Side-chain swaps in a minibinder against a DUF3795 protein

The target is a DUF3795 domain-containing protein: MMMKLNQMIAVCGLDCKSCDIRRAPNDPEAAQRIVAWFKREGWLKEDEGITEIIERSMYCKGCKGDRSVHWSPDCEILTCCVDDKGHQFCYECSVFPCERLIAWTEQNEGYFEALNRLKTMKEDINR

The starting minibinder is: SRRRRLRRFRRLLDRALRQGKAATPADFLDYARAQGSDFSPLFLMRMARLYYRDPEAFERLVQ

In silico complex, binder last:
Amino acid sequence: MMMKLNQMIAVCGLDCKSCDIRRAPNDPEAAQRIVAWFKREGWLKEDEGITEIIERSMYCKGCKGDRSVHWSPDCEILTCCVDDKGHQFCYECSVFPCERLIAWTEQNEGYFEALNRLKTMKEDINR
Amino acid sequence: SRRRRLRRFRRLLDRALRQGKAATPADFLDYARAQGSDFSPLFLMRMARLYYRDPEAFERLVQ
């Protein structure tokens, strides 16, 4: 049961369950919101829509999915956690929470919430 | 790595600009697709958006 929930949590603790960019392939309403956003920004032509965003992979599969279909494939936290250290989450690192992760959380309250989520997940594993 | 990826992106954008293929964001995405780019579409959008909105921040990032 925990497999799908953990699949939606990024290596840094962000919760991607409600992200429209990730949801677009499976949620027509999320897809329409993304299409409207892309048209406002000029990334889609007036006669383009959901078909084009799917065919062109203009969505995100998350940190645990195909990273060629990802919002930020060059994320330093993702690269360190997965590519360098072979972990699924930053809480698995021996120096967790590291200076990079703490500094990142100072940018946004949502990132601080993500760090707390990782701490909670780590405590749950230790039970 | 990240530095190499940013330089590759800059060269792609420069080529599009020199050929008049980045006048709009959609034009740039069409160009990148036609070039067979292996960059994710969202990465292209995120980086190109930075260029269009704040060219000075873009230049600092890719140096």
């Amino acid at each position: 049961m925990m497999m799908k929930l953990n699949q939606m949590i990024a290596v840094c603790g962000l919760d991607c369950k409600s992200c429209d960019i990730r949801r677009a392939p499976n949620d027509p309403e999320a897809a329409q919101r993304i299409v409207a956003w892309f048209k406002r920004e000029g990334w889609l032509k007036e006669d383009e829509g959901i078909t084009e965003i799917i065919e062109r992979s203009m969505y995100c599969k998350g940190c645990k999915g195909d990273r060629s279909v990802h919002w930020s494939p060059d994320c330093e936290i993702l690269t360190c956690c997965v590519d360098d250290k072979g972990h699924q989450f930053c809480y698995e690192c021996s120096v967790f929470p590291c200076e990079r992760l703490i500094a990142w959380t100072e940018q946004n309250e949502g990132y601080f919430e993500a760090l707390n989520r990782l701490k909670t997940m780590k405590e749950d594993i230790n039970r | 790595s990240r530095r190499r990826r940013l330089r590759r992106f800059r060269r792609l954008l420069d080529r599009a600009l020199r050929q008049g293929k980045a006048a709009t964001p959609a034009d740039f995405l069409d160009y990148a697709r036609a070039q067979g780019s292996d960059f994710s579409p969202l990465f292209l959008m995120r980086m190109a958006r930075l260029y269009y909105r704040d060219p000075e921040a873009f230049e600092r990032l890719v140096q």

Every structure and effect on binding described here comes from computation rather than experiment.

The first variant carries Leu42→Glu in the binder's helix 3, and the predicted effect is positive. Leucine lies against target Met58, Tyr59, Cys60, His70 and Trp71. In a shifted pose, glutamate hydrogen-bonds to target Ser72 and pairs its backbone with that of Trp71. These polar links may outweigh the lost packing. This variant becomes the parent sequence.

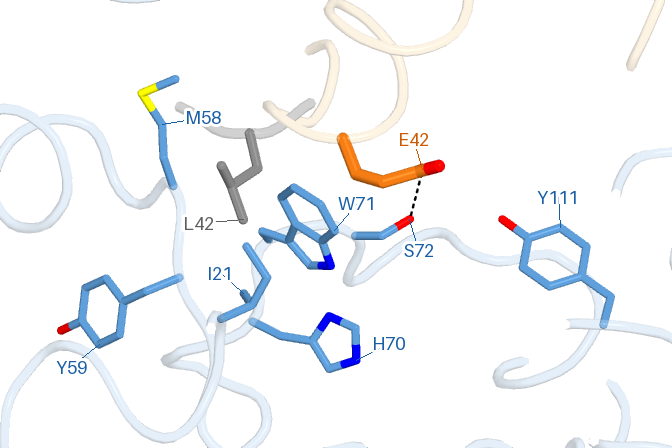
Leu42→Glu, old side chain gray and new orange, with target Ile21, Met58, Tyr59, His70, Trp71, Ser72 and Tyr111 in blue. In every panel, a dashed line is a polar contact in that particular model; only those that persist from model to model count as bonds in the text.

With Arg2→Ser, Leu29→Gln and Arg53→Lys, binding is less likely, by the model. Salt bridges from binder positions 2 and 53 to target Glu76 and Glu41, respectively, disappear. Gln29 in helix 2 still meets target Trp43, though a polar amide may suit that ring less well. No single swap can be blamed, and none is kept.

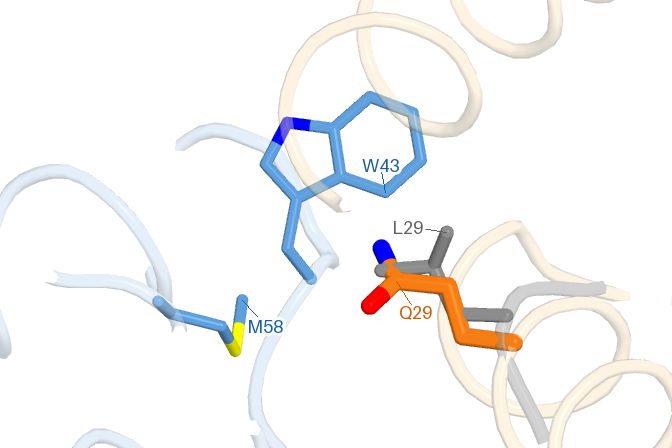
Leu29→Gln beside target Trp43 and Met58.

Leu29→Met with Arg53→Gly is predicted to be tolerated, without gain. Methionine preserves the hydrophobic contact with target Trp43, while glycine gives up the salt bridge to target Glu41, suggesting that this bridge is dispensable. The parent sequence stays.

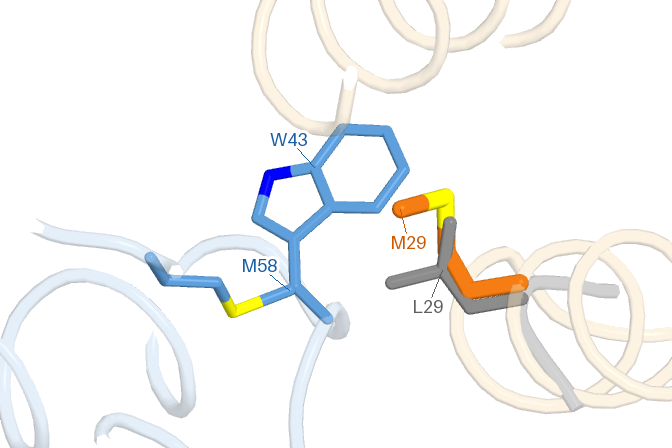
Leu29→Met beside target Trp43 and Met58.

Arg11→Ala in helix 1 and Met47→Tyr in helix 3 are together predicted to be advantageous. Neither position holds a steady target contact before or after. Elsewhere, binder Ala26 gains contact with target Trp43, and binder Ser40 with target Pro73, so the benefit may be indirect. Both swaps enter the parent sequence.

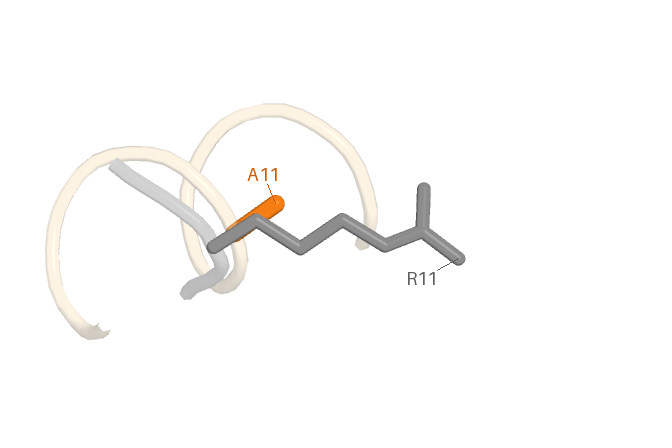
Arg11→Ala, with no target residue near enough to draw.

For Met45→Leu in helix 3, the predicted effect is negative. Methionine nestles among target Phe38, Trp43, Met58 and Trp71. Leucine retains the aromatic partners but loses Met58, and binder Pro25 and Ala26 slip off target Trp43. A longer, unbranched chain probably fits this hydrophobic cluster better, and Met45 stays.

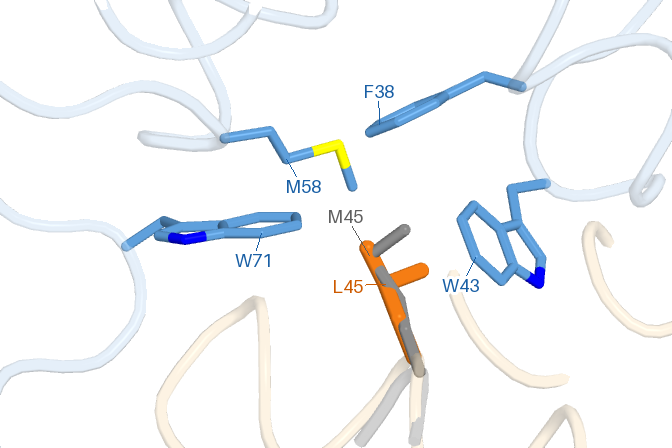
Met45→Leu among target Phe38, Trp43, Met58 and Trp71.

Pro25→Lys in helix 2 is predicted to be strongly damaging and is dropped. Lysine keeps proline's contacts with target Gly42 and Trp43 and even adds a hydrogen bond to the Glu41 backbone. The contacts do not explain the result; perhaps proline's rigid ring helps shape this part of the binder.

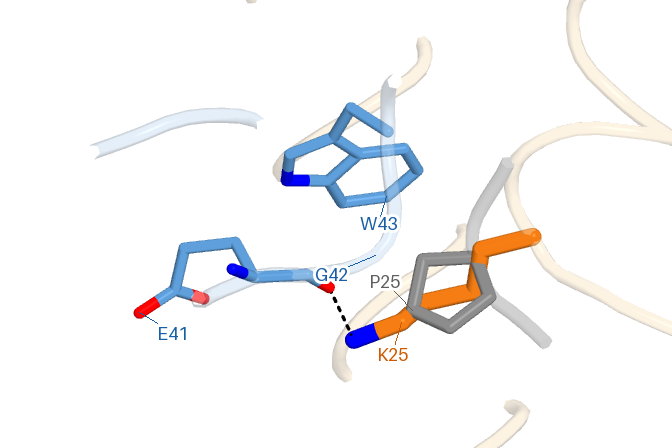
Pro25→Lys with target Glu41, Gly42 and Trp43.

A variant combining Ser40→Tyr and Pro41→Ala, where a loop enters helix 3, is far less likely to bind, by the model. Tyrosine still touches target Pro73 but lacks serine's hydrogen bond to Asp74. Alanine meets target Trp71 in place of Ser57 and Met58, and binder Glu42 loses its backbone bond to that tryptophan. The pair seems to unseat this junction and is discarded.

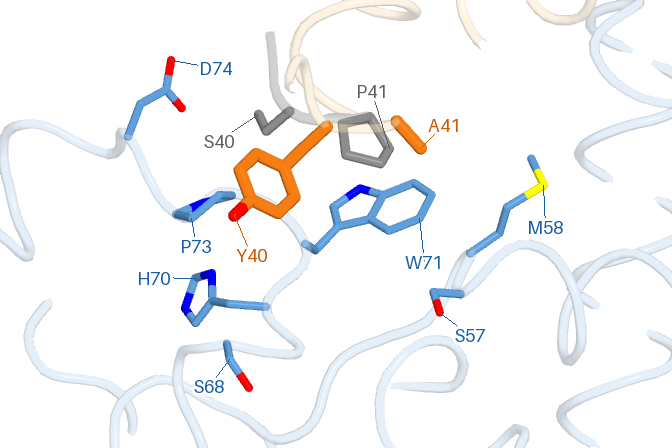
Ser40→Tyr and Pro41→Ala with target Ser57, Met58, Ser68, His70, Trp71, Pro73 and Asp74.

Together, Arg2→Ile, Asp30→Gln and Glu42→Asp have a strongly negative predicted effect. Ile2 only grazes target Glu76, and neutral Gln30 in helix 2 forfeits the salt bridge to target Lys45. Asp42 reproduces glutamate's contacts with target Trp71 and Ser72. The lost bridge is a plausible cause, although binder Asp27 forms a replacement and the swaps are not separated. All three are dropped.

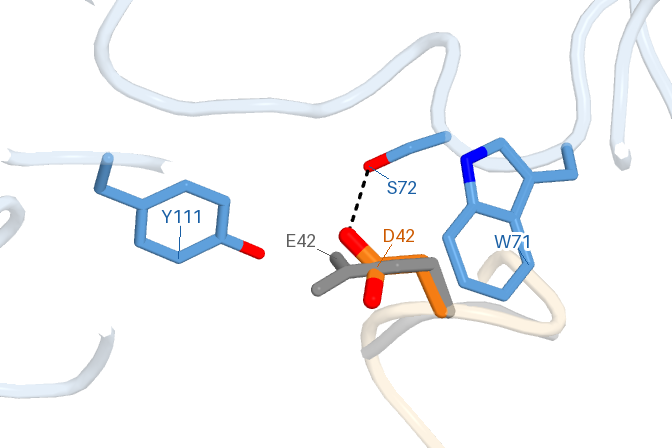
Glu42→Asp with target Trp71, Ser72 and Tyr111.

Met45→Arg is predicted to be severely damaging. The model cannot place this variant on the target reliably, so its contacts are unknown. Burying a charge where methionine meets target Phe38, Trp43, Met58 and Trp71 would probably be costly. The parent sequence keeps methionine.

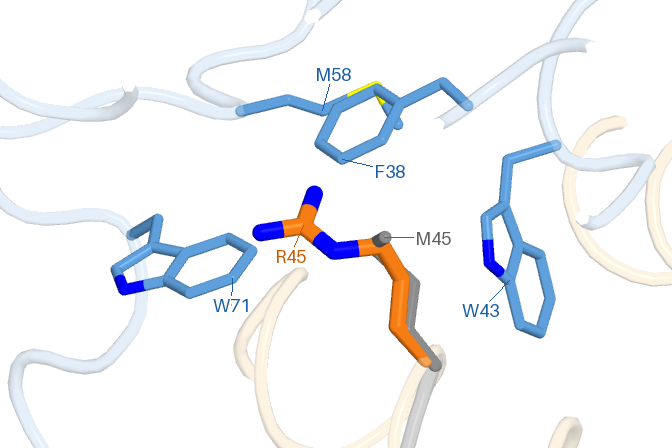
Met45→Arg laid onto the parent's pose, with target Phe38, Trp43, Met58 and Trp71.

Arg46→Leu in helix 3 makes binding much less likely, by the model. Both side chains rest against target Trp104, but only arginine hydrogen-bonds to Gln107 and Tyr111. Its reach and polar tip appear to supply something that hydrophobic contact alone cannot, and it is retained.

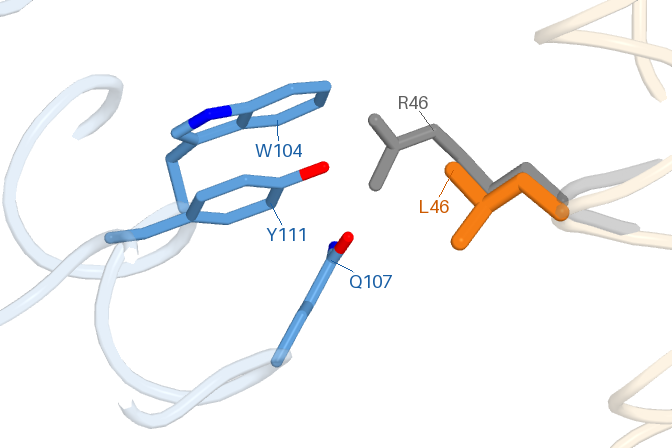
Arg46→Leu with target Trp104, Gln107 and Tyr111.

The predicted effect of Arg53→Gln, farther along helix 3, is neutral. Glutamine loses the salt bridge to target Glu41 and finds no lasting partner. As a lone swap, it supports the idea that this bridge contributes little. The parent sequence is unchanged.

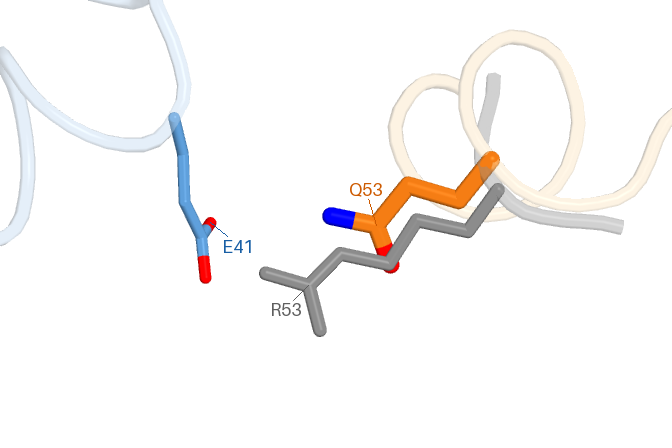
Arg53→Gln near target Glu41.

Arg2→Gly, Pro41→Lys and Glu42→Ala are jointly predicted to be damaging. Glycine loses touch with target Glu76, and lysine trades target Ser57 for Trp71 while keeping Met58. Alanine preserves the backbone bond to target Trp71 but loses the hydrogen bond to Ser72. That fits a preference for a polar residue at binder position 42, without isolating it. None is carried forward.

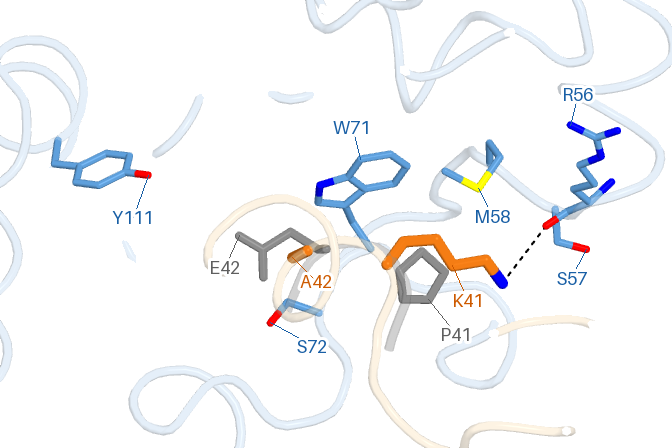
Pro41→Lys and Glu42→Ala with target Arg56, Ser57, Met58, Trp71, Ser72 and Tyr111.

For Asp27→Glu, Leu29→Phe and Val62→Leu, the predicted effect is sharply negative. Binder position 27 loses a glancing contact with target Lys45, and position 62 in helix 4 remains off the interface. Phe29 still meets target Trp43, but binder Pro25 and Ala26 lose packing against target Gly42 and Trp43, respectively. The bulkier ring may crowd this patch. The variant is set aside.

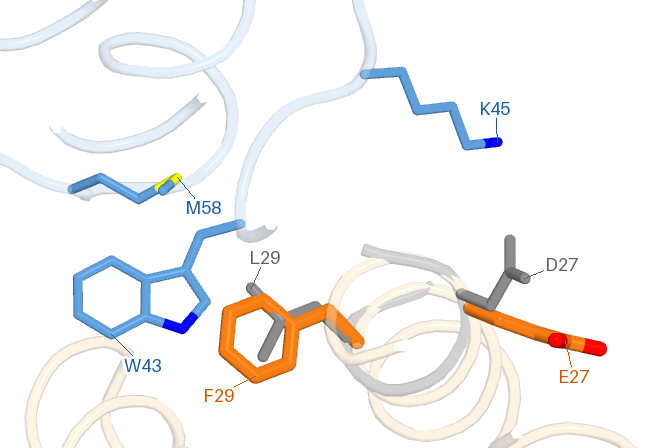
Leu29→Phe and Asp27→Glu with target Trp43, Lys45 and Met58.

Arg2→Lys in helix 1 is predicted to be tolerated, with no real change. Contact with target Glu76 becomes faint while the positive charge remains, so arginine's closer packing seems unimportant here. The parent sequence stands.

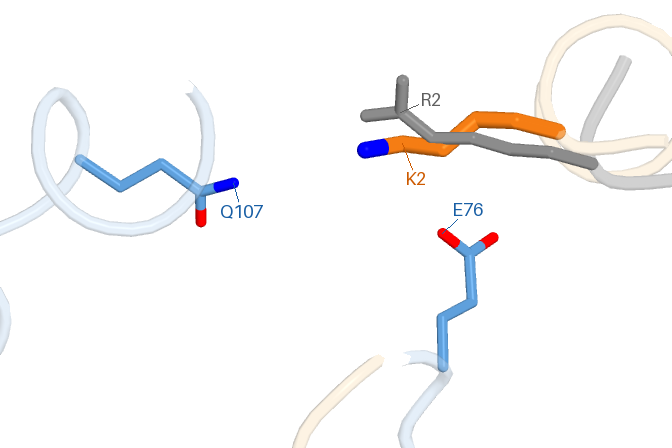
Arg2→Lys near target Glu76 and Gln107.

Pairing Leu29→Glu with Arg33→Leu in helix 2 leaves the variant far less likely to bind, by the model, and no dependable pose emerges. Removing arginine should relieve repulsion from target Arg56, but may sacrifice packing against it. Glutamate brings a charge to where leucine covers target Trp43. Either could be responsible, and neither is kept.

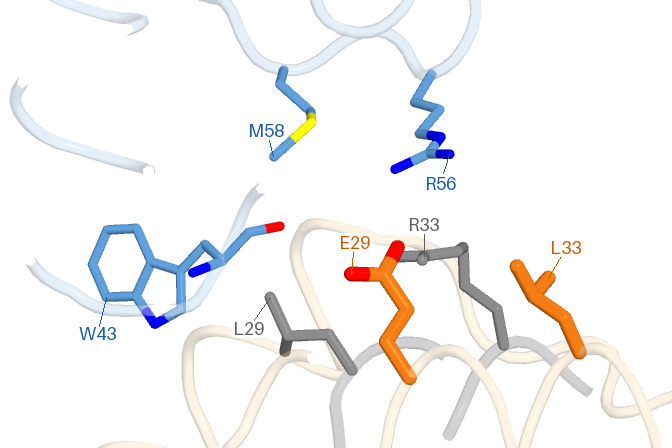
Leu29→Glu and Arg33→Leu with target Trp43, Arg56 and Met58.

Arg53→Leu has a large negative predicted effect and is rejected. Leucine contacts target Trp71 instead of Glu41, and the pose shifts, breaking the links from binder Arg5 and Ser40 to target Asp74. Since glycine and glutamine shed the same salt bridge without apparent cost, the likelier problem is a hydrophobic side chain drawing the binder into a poorer orientation.

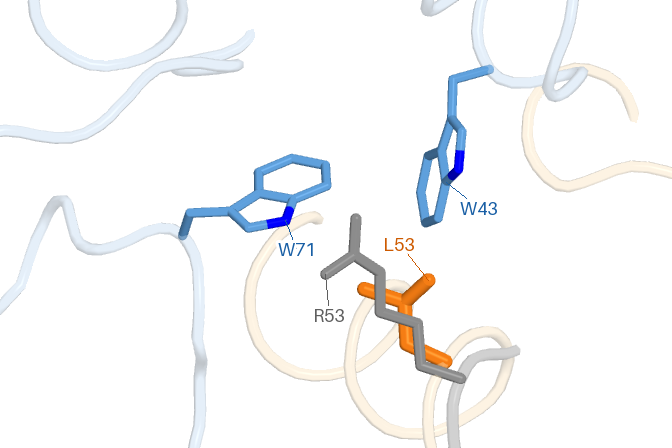
Arg53→Leu with target Trp43 and Trp71, the old binder laid onto the new pose.

With Tyr31→Phe, Phe39→Leu and Glu42→Gln, the variant is more likely to bind, by the model. Binder positions 31, in helix 2, and 39, in the loop, make no steady target contact in either form. Gln42 exchanges glutamate's bonds to target Trp71 and Ser72 for hydrogen bonds to the Ser57 and Tyr59 backbone, and lies against His70, Trp71 and Pro73. An amide can donate as well as accept hydrogen bonds, which may help, though the other swaps could contribute. All three join the parent sequence.

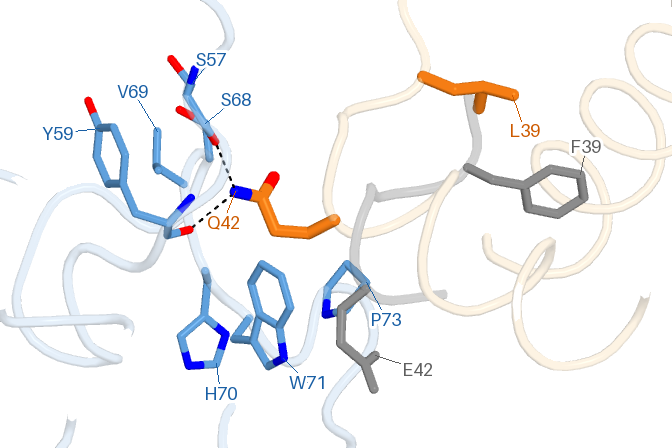
Glu42→Gln and Phe39→Leu with target Ser57, Tyr59, Ser68, Val69, His70, Trp71 and Pro73.

Gln19→Arg in helix 1 and Ser37→Ala in the loop have a neutral predicted effect. Neither position engages the target before or after, and a new contact between binder Ala26 and target Lys45 brings no evident benefit. The swaps are not adopted.

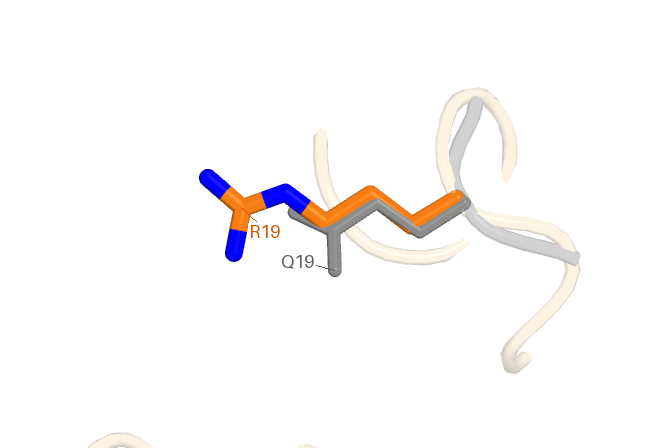
Gln19→Arg, with no target residue near enough to draw.

The best design overall carries Arg11→Ala, Tyr31→Phe, Phe39→Leu, Leu42→Gln and Met47→Tyr. Its interface is confidently modelled, and it is predicted to be far more likely to bind than the starting minibinder. Its sequence is: SRRRRLRRFRALLDRALRQGKAATPADFLDFARAQGSDLSPQFLMRYARLYYRDPEAFERLVQ

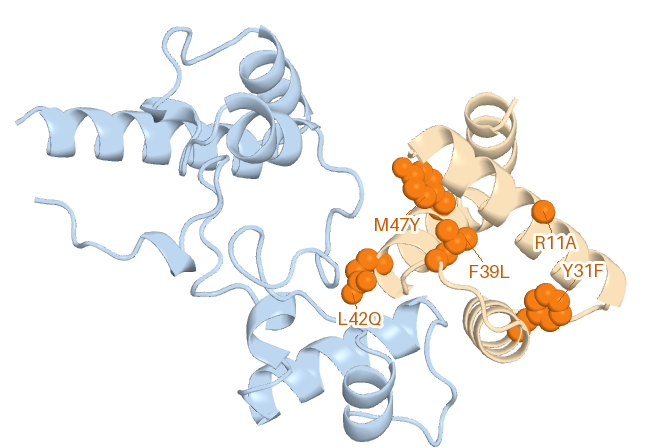
The final complex, target pale blue and binder pale orange, with side chains that differ from the start as orange spheres.

The predictions favor a binder that fits nonpolar side chains closely around target Trp43 and the neighboring Phe38, Met58 and Trp71. On the binder, that means methionine at 45, proline at 25 and probably leucine or methionine at 29. They also favor polar groups with reach: glutamine or glutamate at binder position 42, and arginine at 46, which in the final design pairs with target Asp74 while binder Tyr47 hydrogen-bonds to the same residue. Binder Asp30, opposite target Lys45, and the binder's Ser40–Pro41 junction look worth preserving, although that evidence comes from combined swaps.

Binder position 2 accepts lysine, and position 53 can do without its salt bridge. The predictions disfavor leucine at 46 or 53, lysine at 25, and a branched or charged side chain at 45. Less certainly, they also argue against a polar, charged or bulky aromatic residue at 29.